# Shaping a minibinder against Immunity protein 22

A glutamate on a loop of Immunity protein 22, from Bacillaceae, marks the site addressed here. In the starting complex, binder arginines engage both its charged side chain and its backbone. Nearby lie a target strand and a helix, each bearing further acidic residues.

Target sequence: MEKQGMVSIWLGNIKTQNQLEKYVNLTYDEDGESIPSKFFVDFSIDMDETDEDFIEKAVLEEKSDNISALLEGCSYEEIILPKIRGYVNVNKLYNAVILIYNFEYEDLVNSFEDFDYITSTSYLQ

Starting minibinder, 66 residues: RSEPERLFELFLELFRAGDYKKLNELAAQFPNSTVYFREDSGRVLVAKFRENGTFTRFVDKPPPPQ

A model of the two together, with the target as the first chain:
Amino acid sequence: MEKQGMVSIWLGNIKTQNQLEKYVNLTYDEDGESIPSKFFVDFSIDMDETDEDFIEKAVLEEKSDNISALLEGCSYEEIILPKIRGYVNVNKLYNAVILIYNFEYEDLVNSFEDFDYITSTSYLQ
Amino acid sequence: RSEPERLFELFLELFRAGDYKKLNELAAQFPNSTVYFREDSGRVLVAKFRENGTFTRFVDKPPPPQ
């Protein structure tokens, strides 16, 4: 659901940033209406609860199982990492990160194909 | 386009293609830096570089503070 000050985090594996952008980014039909991306469909995310300007995604150079390495350089890293480092247990190697700001994912789908929902936390405290 | 804008577009192209070898070669000139680029649409793109001058990630517009 739309939730000011919350961020929802996914980790996954995909070859390139271009492919990640195709997976996540919204497109538009002939009438200018937003079409949900495959990512939104796979995780049952309602576009009306999100703002596409607040979606952050990156494919990293190397796979990692270290949450600090995976989130290095993300917006609000200095706030997010201390909050999740103690309870997020990353047991896989990932090279891709998706963050949706001002959105709290309700944990409808924990994993779909190469992407896993990890957690939601606050980023404005 | 200005020279800084062409350089930023090159970083974005290399990042999207996954060409980290060339990305890091260019990034070596920008240790511990953050570079902002405003698109014509008003969208702001951000490139961040590590202390040793390698590329960390390329992010879209950071969300505004509350």
């Amino acid at each position: 659901m739309e939730k000011q000050g919350m961020v929802s985090i996914w980790l996954g594996n995909i070859k390139t940033q271009n492919q990640l952008e195709k997976y996540v980014n919204l497109t538009y039909d002939e009438d200018g209406e937003s079409i949900p991306s495959k990512f939104f469909v796979d995780f049952s995310i309602d576009m009306d609860e999100t703002d596409e300007d607040f979606i952050e995604k990156a494919v990293l150079e190397e796979k990692s199982d270290n949450i600090s390495a995976l989130l290095e350089g993300c917006s609000y890293e200095e706030i997010i990492l201390p909050k999740i480092r103690g309870y997020v247990n990353v047991n896989k190697l990932y090279n891709a990160v998706i963050l949706i700001y001002n959105f709290e994912y309700e944990d409808l789908v924990n994993s779909f194909e190469d992407f896993d929902y990890i957690t939601s936390t606050s980023y404005l405290q | 386009r200005s020279e800084p804008e062409r350089l930023f577009e090159l970083f974005l192209e290399l990042f999207r293609a996954g060409d980290y070898k060339k990305l890091n070669e260019l990034a070596a000139q920008f240790p511990n830096s953050t570079v902002y680029f405003r698109e014509d649409s008003g969208r702001v793109l951000v490139a961040k570089f590590r202390e040793n001058g390698t590329f960390t990630r390329f992010v879209d517009k950071p969300p505004p503070p509350q």

The structures and all effects on binding are computed predictions, presumably sensible but not measured. Each trial mutates the running best, initially the starting design, and mutations always refer to the binder.

## The first helix, the loops and the tail

Trial 1 combines p.Phe15Thr and p.Arg16Ser in the first helix. Phe15 rests against target Gln17 and Ala58, while Arg16 forms a salt bridge with target Glu21 and a backbone hydrogen bond with Asn18. Following these mutations, the target is predicted to be bound worse than by the running best. No reliable pose emerges. Small polar side chains may leave this patch poorly covered, though neither mutation is tested alone.

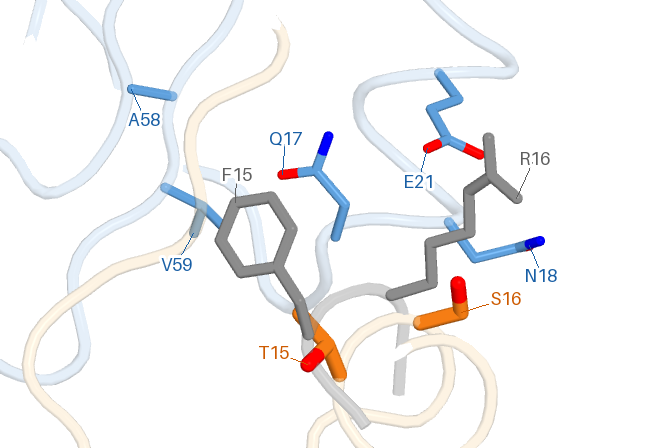
Mutations p.Phe15Thr and p.Arg16Ser, with old side chains gray, new ones orange, and target residues including Gln17, Glu21 and Ala58 blue. In every panel, a dashed line is a polar contact in that particular model; the text goes by what most predictions agree on, which may be fewer bonds.

Trial 2 alters the tail with p.Pro62Asn and p.Gln66Ser. The old residues only graze target Ser75 and Gln4, respectively. Versus the running best, this variant is predicted to be the weaker binder. Its placement is uncertain, and such faint contacts explain little, although losing a proline could loosen the tail.

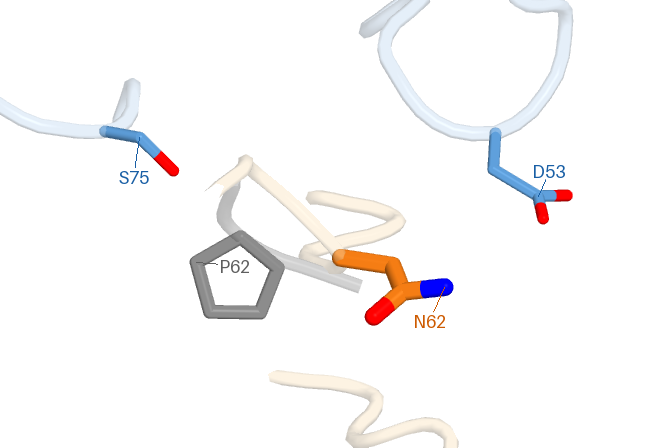
Mutation p.Pro62Asn beside target Asp53 and Ser75.

Trial 3 pairs p.Asn24Asp with p.Arg50Tyr. Asn24, in the second helix, hydrogen-bonds to target Glu61, and the loop residue Arg50 forms a salt bridge with target Glu72. Should these mutations be made, recognition of the target is expected to deteriorate sharply. The variant has no dependable pose. Adding an acid and removing a base, each beside a glutamate, plausibly spoils the charge match.

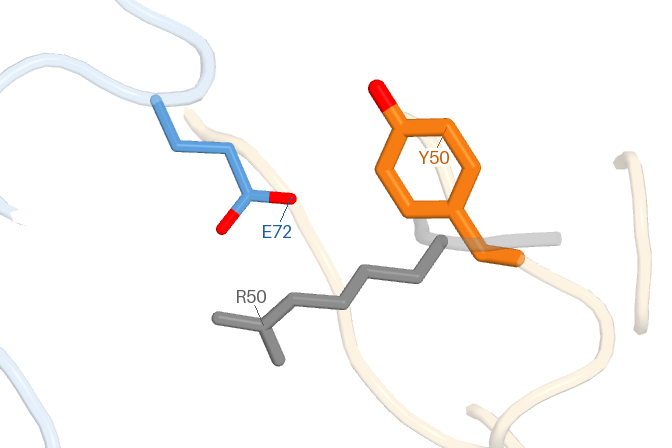
Mutation p.Arg50Tyr, overlaid on the earlier pose, near target Glu72.

Trial 4 makes p.Arg16Asn and p.Leu-bearing tail substitution p.Pro65Leu. Arg16 engages target Asn18 and Glu21, while Pro65 just brushes target Tyr76 and Leu124. When these are introduced into the running best, predicted binding improves, and both are carried forward.

The pose shifts. Asn16 hydrogen-bonds to the backbone of target Gln17 and Asn18, and Leu65 settles among target Phe54, Tyr76, Tyr101 and Tyr123. Binder Arg43 also reaches the target backbone at Asp53 and Ile55. Covering aromatic rings with leucine probably helps, but the credit cannot be divided.

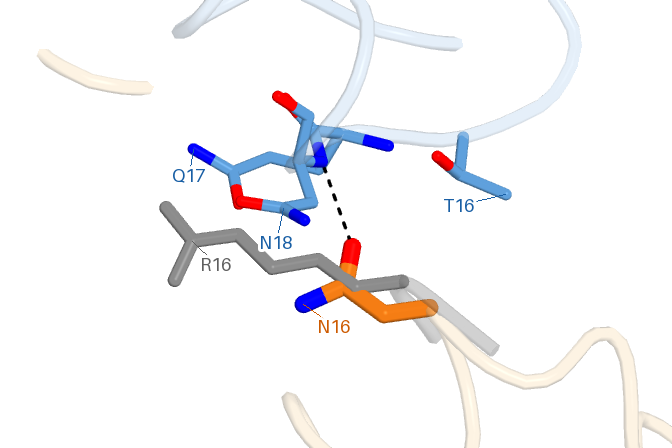
Mutation p.Arg16Asn near target Thr16, Gln17 and Asn18, with the old binder overlaid on the new pose.

Trial 5 brings p.Leu12Lys and p.Asn16Asp to the first helix. Leu12 leans on target Gln17, and Asn16 bonds to the backbone there. Following these mutations, the target is expected to be bound better than by the running best, so both stay. Lys12 keeps the Gln17 contact and adds a salt bridge to target Glu21. Asp16 retains the backbone bonds where a target helix begins, a place whose exposed amide groups generally suit a carboxylate. Either change could supply the gain.

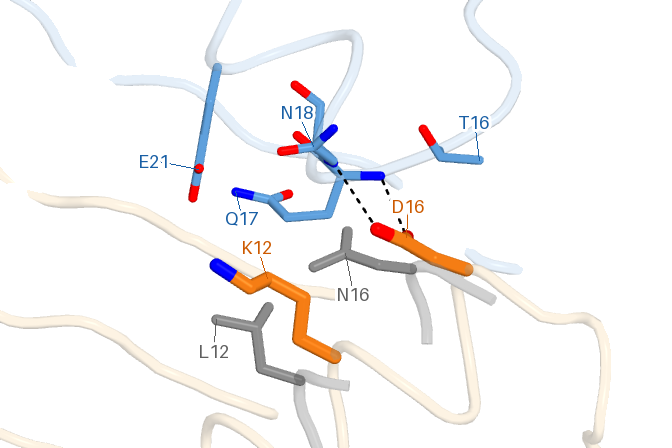
Mutations p.Leu12Lys and p.Asn16Asp with target Thr16, Gln17, Asn18 and Glu21.

## The third strand and the helix beside it

Trial 6 tests p.Thr56Asp in the third strand, where Thr56 pairs backbone to backbone with target Glu61. Versus the running best, this variant is modelled as the stronger binder and takes its place. The backbone bond persists and binder Lys12 gains contact with target Asn18. However, Asp56 sits near the like charge of target Glu72, which loses its salt bridge to binder Arg57. The contacts do not readily explain the gain.

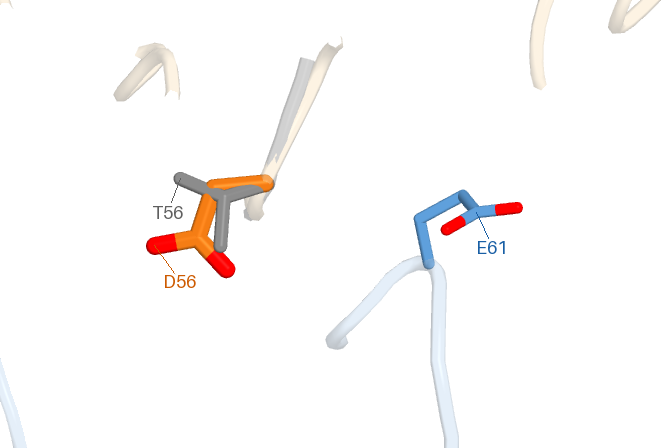
Mutation p.Thr56Asp opposite target Glu61.

Trial 7 combines p.Asp16His and p.Phe55Asn. Asp16 bonds to the start of the target helix, and Phe55 lies against target Glu61. Should both be made, predicted recognition deteriorates greatly, with no trustworthy pose. Losing the carboxylate, the aromatic packing or both could be responsible.

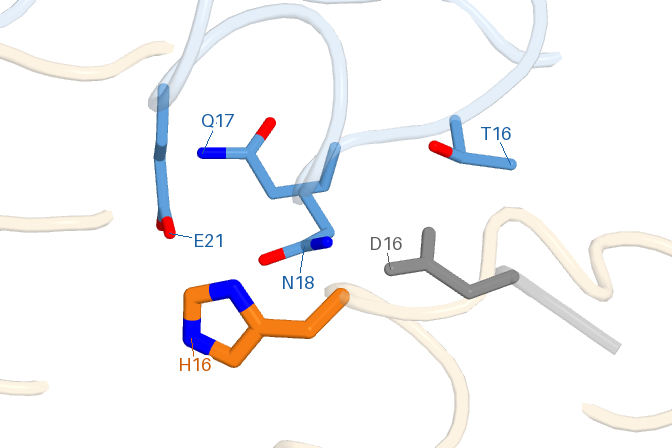
Mutation p.Asp16His, overlaid on the earlier pose, near target Thr16, Gln17, Asn18 and Glu21.

Trial 8 makes p.Lys61Gln. Lys61 lies along target Glu56 and hydrogen-bonds to the backbone of Gly73. When glutamine is introduced here, computed binding declines steeply. Gln61 holds no lasting contact with the target, suggesting that lysine's reach and positive charge suit this acidic surface.

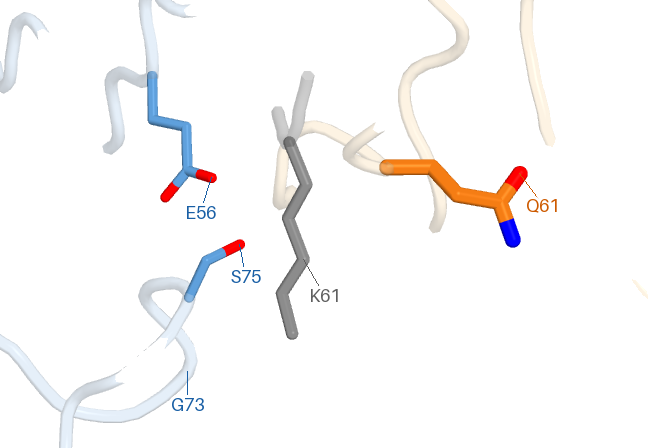
Mutation p.Lys61Gln with target Glu56, Gly73 and Ser75.

Trial 9 tests p.Arg57Tyr. Arg57 presses against target Leu60 and Glu72 and hydrogen-bonds to the backbone of Ala69, Leu70 and Glu72. Following this mutation, the target is predicted to be bound far worse than by the running best. The variant cannot be placed reliably. Arginine can donate to several carbonyls at once, a role that tyrosine probably cannot fill.

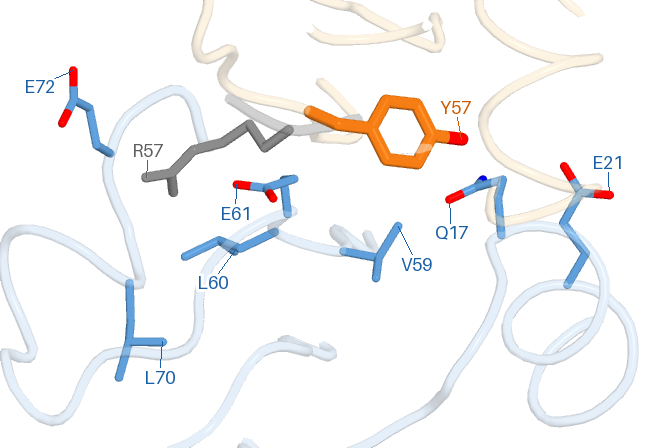
Mutation p.Arg57Tyr, overlaid on the earlier pose, with target residues including Leu60, Leu70 and Glu72.

Trial 10 adds a hydroxyl through p.Phe15Tyr. Phe15 now touches target Thr16, Val59 and Glu61. Versus the running best, the variant is expected to be the weaker binder. Tyr15 keeps Thr16 and Val59 but loses Glu61, perhaps because the ring must move to accommodate its polar tip.

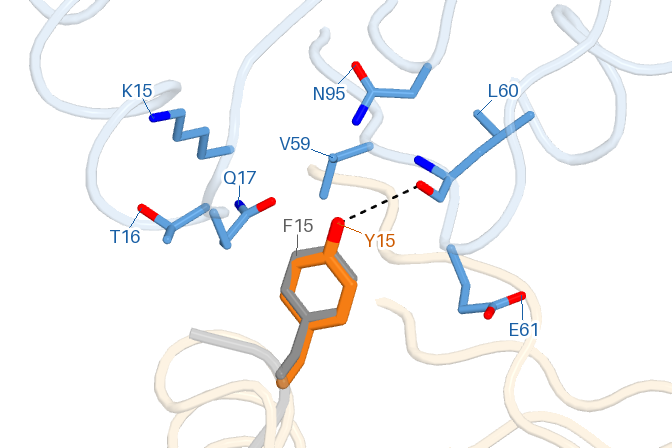
Mutation p.Phe15Tyr among target residues including Thr16, Val59 and Glu61.

Trial 11 joins p.Asp16Ile with p.Arg43Thr. Asp16 bonds to the target backbone at Gln17 and Asn18, and Arg43, on the second strand, does so at Glu52 and Ile55. Should these mutations be made, recognition is predicted to deteriorate severely. No convincing pose remains. Isoleucine's side chain cannot hydrogen-bond and threonine has little reach, which may outweigh any relief of repulsion between Arg43 and target Lys57.

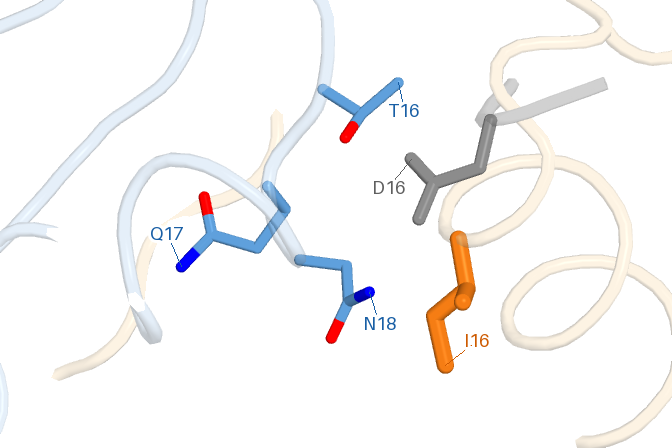
Mutation p.Asp16Ile beside target Thr16, Gln17 and Asn18.

Trial 12 makes p.Asp16Tyr and p.Asp56Tyr. These aspartates meet the start of the target helix and the backbone of target Glu61, respectively. When both tyrosines enter the running best, modelled binding declines drastically and the pose is unresolved. Bulky rings may fit poorly at either site.

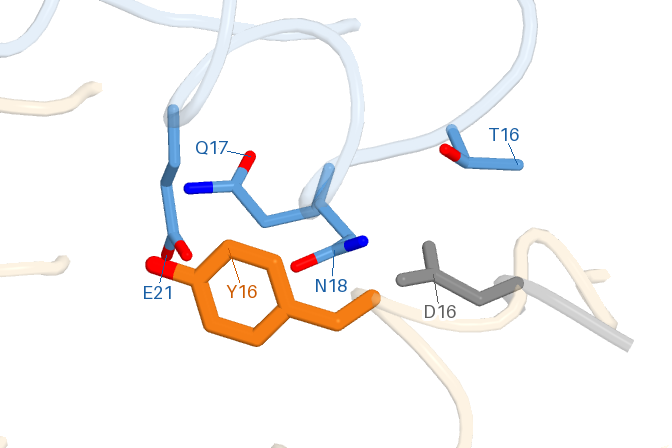
Mutation p.Asp16Tyr, overlaid on the earlier pose, with target Thr16, Gln17, Asn18 and Glu21.

## Along the strand and into the tail

Trial 13 combines p.Asp16Asn with p.Pro62Leu. Asp16 holds the backbone of target Gln17 and Asn18, and Pro62 rests on target Glu56 and Tyr101. Following these mutations, the target is expected to be bound much worse than by the running best. Asn16 still makes hydrogen bonds and Leu62 adds target Phe54, but binder Lys12, Lys48 and Val59 lose contacts. Lost charge at position 16 or lost rigidity at 62 may be the cause.

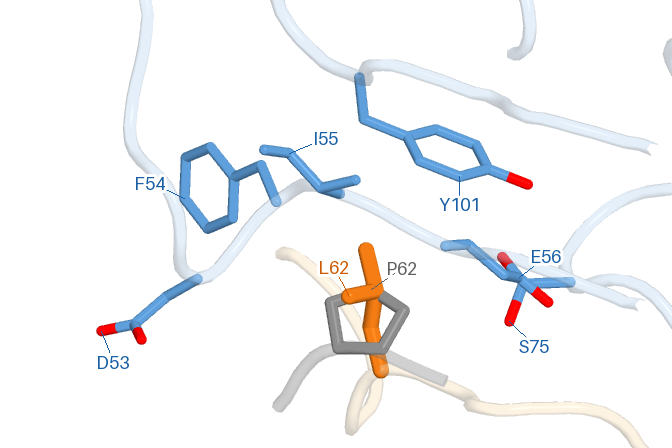
Mutation p.Pro62Leu with target residues including Phe54, Glu56 and Tyr101.

Trial 14 tests p.Val59Tyr, where the binder's valine touches target Glu56 and Ala58. Versus the running best, this variant is predicted to be the stronger binder and is carried forward. Tyr59 spans target Ala58, Glu72, Gly73 and Cys74 and hydrogen-bonds to the Glu72 backbone. Binder Lys48 and Arg57 gain salt bridges to that glutamate. The longer side chain seems to tie the strand to the target loop.

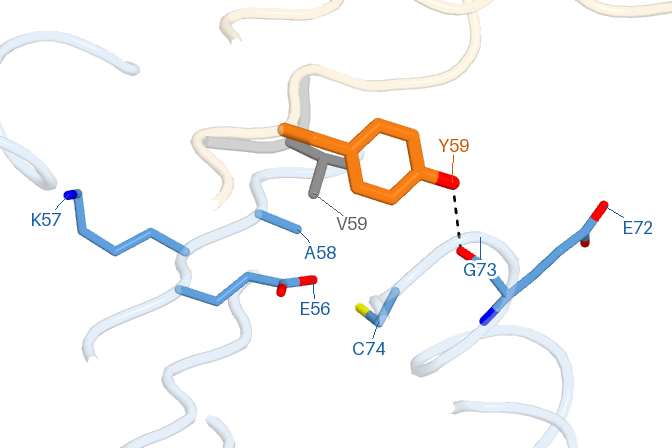
Mutation p.Val59Tyr with target residues including Ala58, Glu72, Gly73 and Cys74.

Trial 15 makes p.Asp56His, at the backbone pairing with target Glu61. Should this mutation be made, computed recognition deteriorates markedly. His56 preserves the pairing, but binder Arg57 loses its salt bridge to target Glu72. That bridge also disappears in the favorable trial 6, so the reason remains unclear.

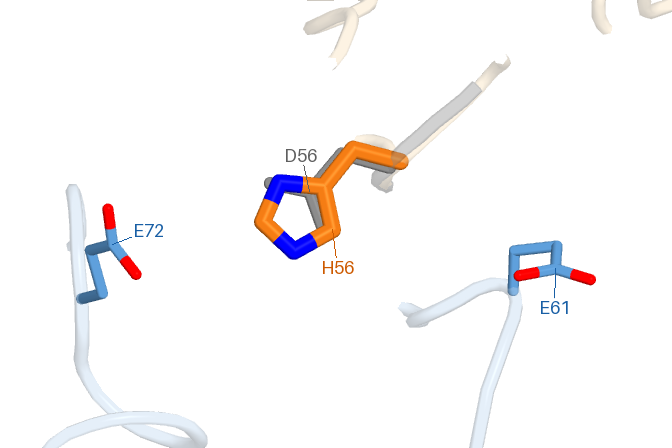
Mutation p.Asp56His near target Glu61 and Glu72.

Trial 16 pairs p.Asp16Glu with p.Leu65Pro. Asp16 meets the start of the target helix, and Leu65 occupies the target's aromatic cluster. When these are introduced into the running best, predicted binding declines heavily. Glu16 bonds to target Thr16 but gives up the backbone of Gln17 and Asn18, while Pro65 still touches the same rings. Glutamate may simply be too long, although proline could share the blame.

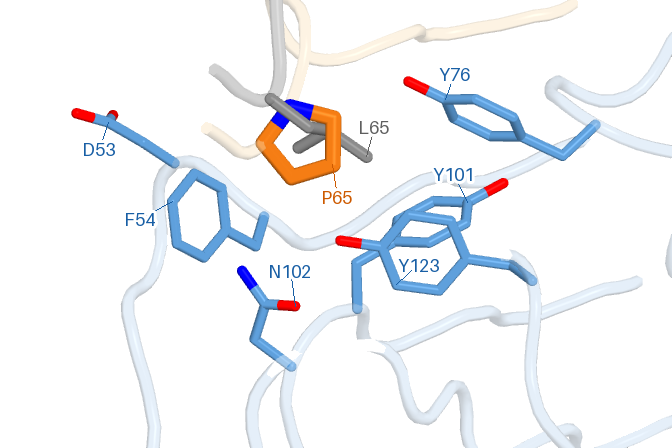
Mutation p.Leu65Pro among target residues including Phe54, Tyr76, Tyr101 and Tyr123.

## The whole interface

The overall best is the trial 14 variant, predicted to bind far better than the start and modelled with a confident interface. Relative to the start, it carries p.Leu12Lys, p.Arg16Asp, p.Thr56Asp, p.Val59Tyr and p.Pro65Leu.

Final sequence: RSEPERLFELFKELFDAGDYKKLNELAAQFPNSTVYFREDSGRVLVAKFRENGTFDRFYDKPPPLQ

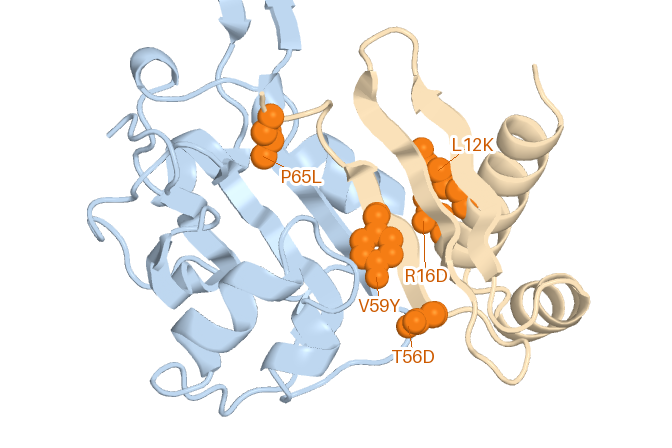
The final complex, with the target pale blue, the binder pale orange and side chains that differ from the start as orange spheres.

The predictions favor a binder strand whose positions 56, 58 and 60 pair with the backbone of target Glu61, Val59 and Lys57. From that strand, Arg57, Tyr59 and Lys61 donate hydrogen bonds to the loop around target Glu72. Single mutations support these side chains, as well as Phe15 over tyrosine and, for unclear reasons, Asp56 over threonine or histidine.

Paired mutations point less firmly to binder Asp16 at the start of the target helix, Lys12 beside target Glu21, a rigid Pro62, and Leu65 in the aromatic cluster. The predictions discourage stripping positive residues from the face that meets the target's acids, placing long or bulky side chains at position 16, and putting rings at position 56.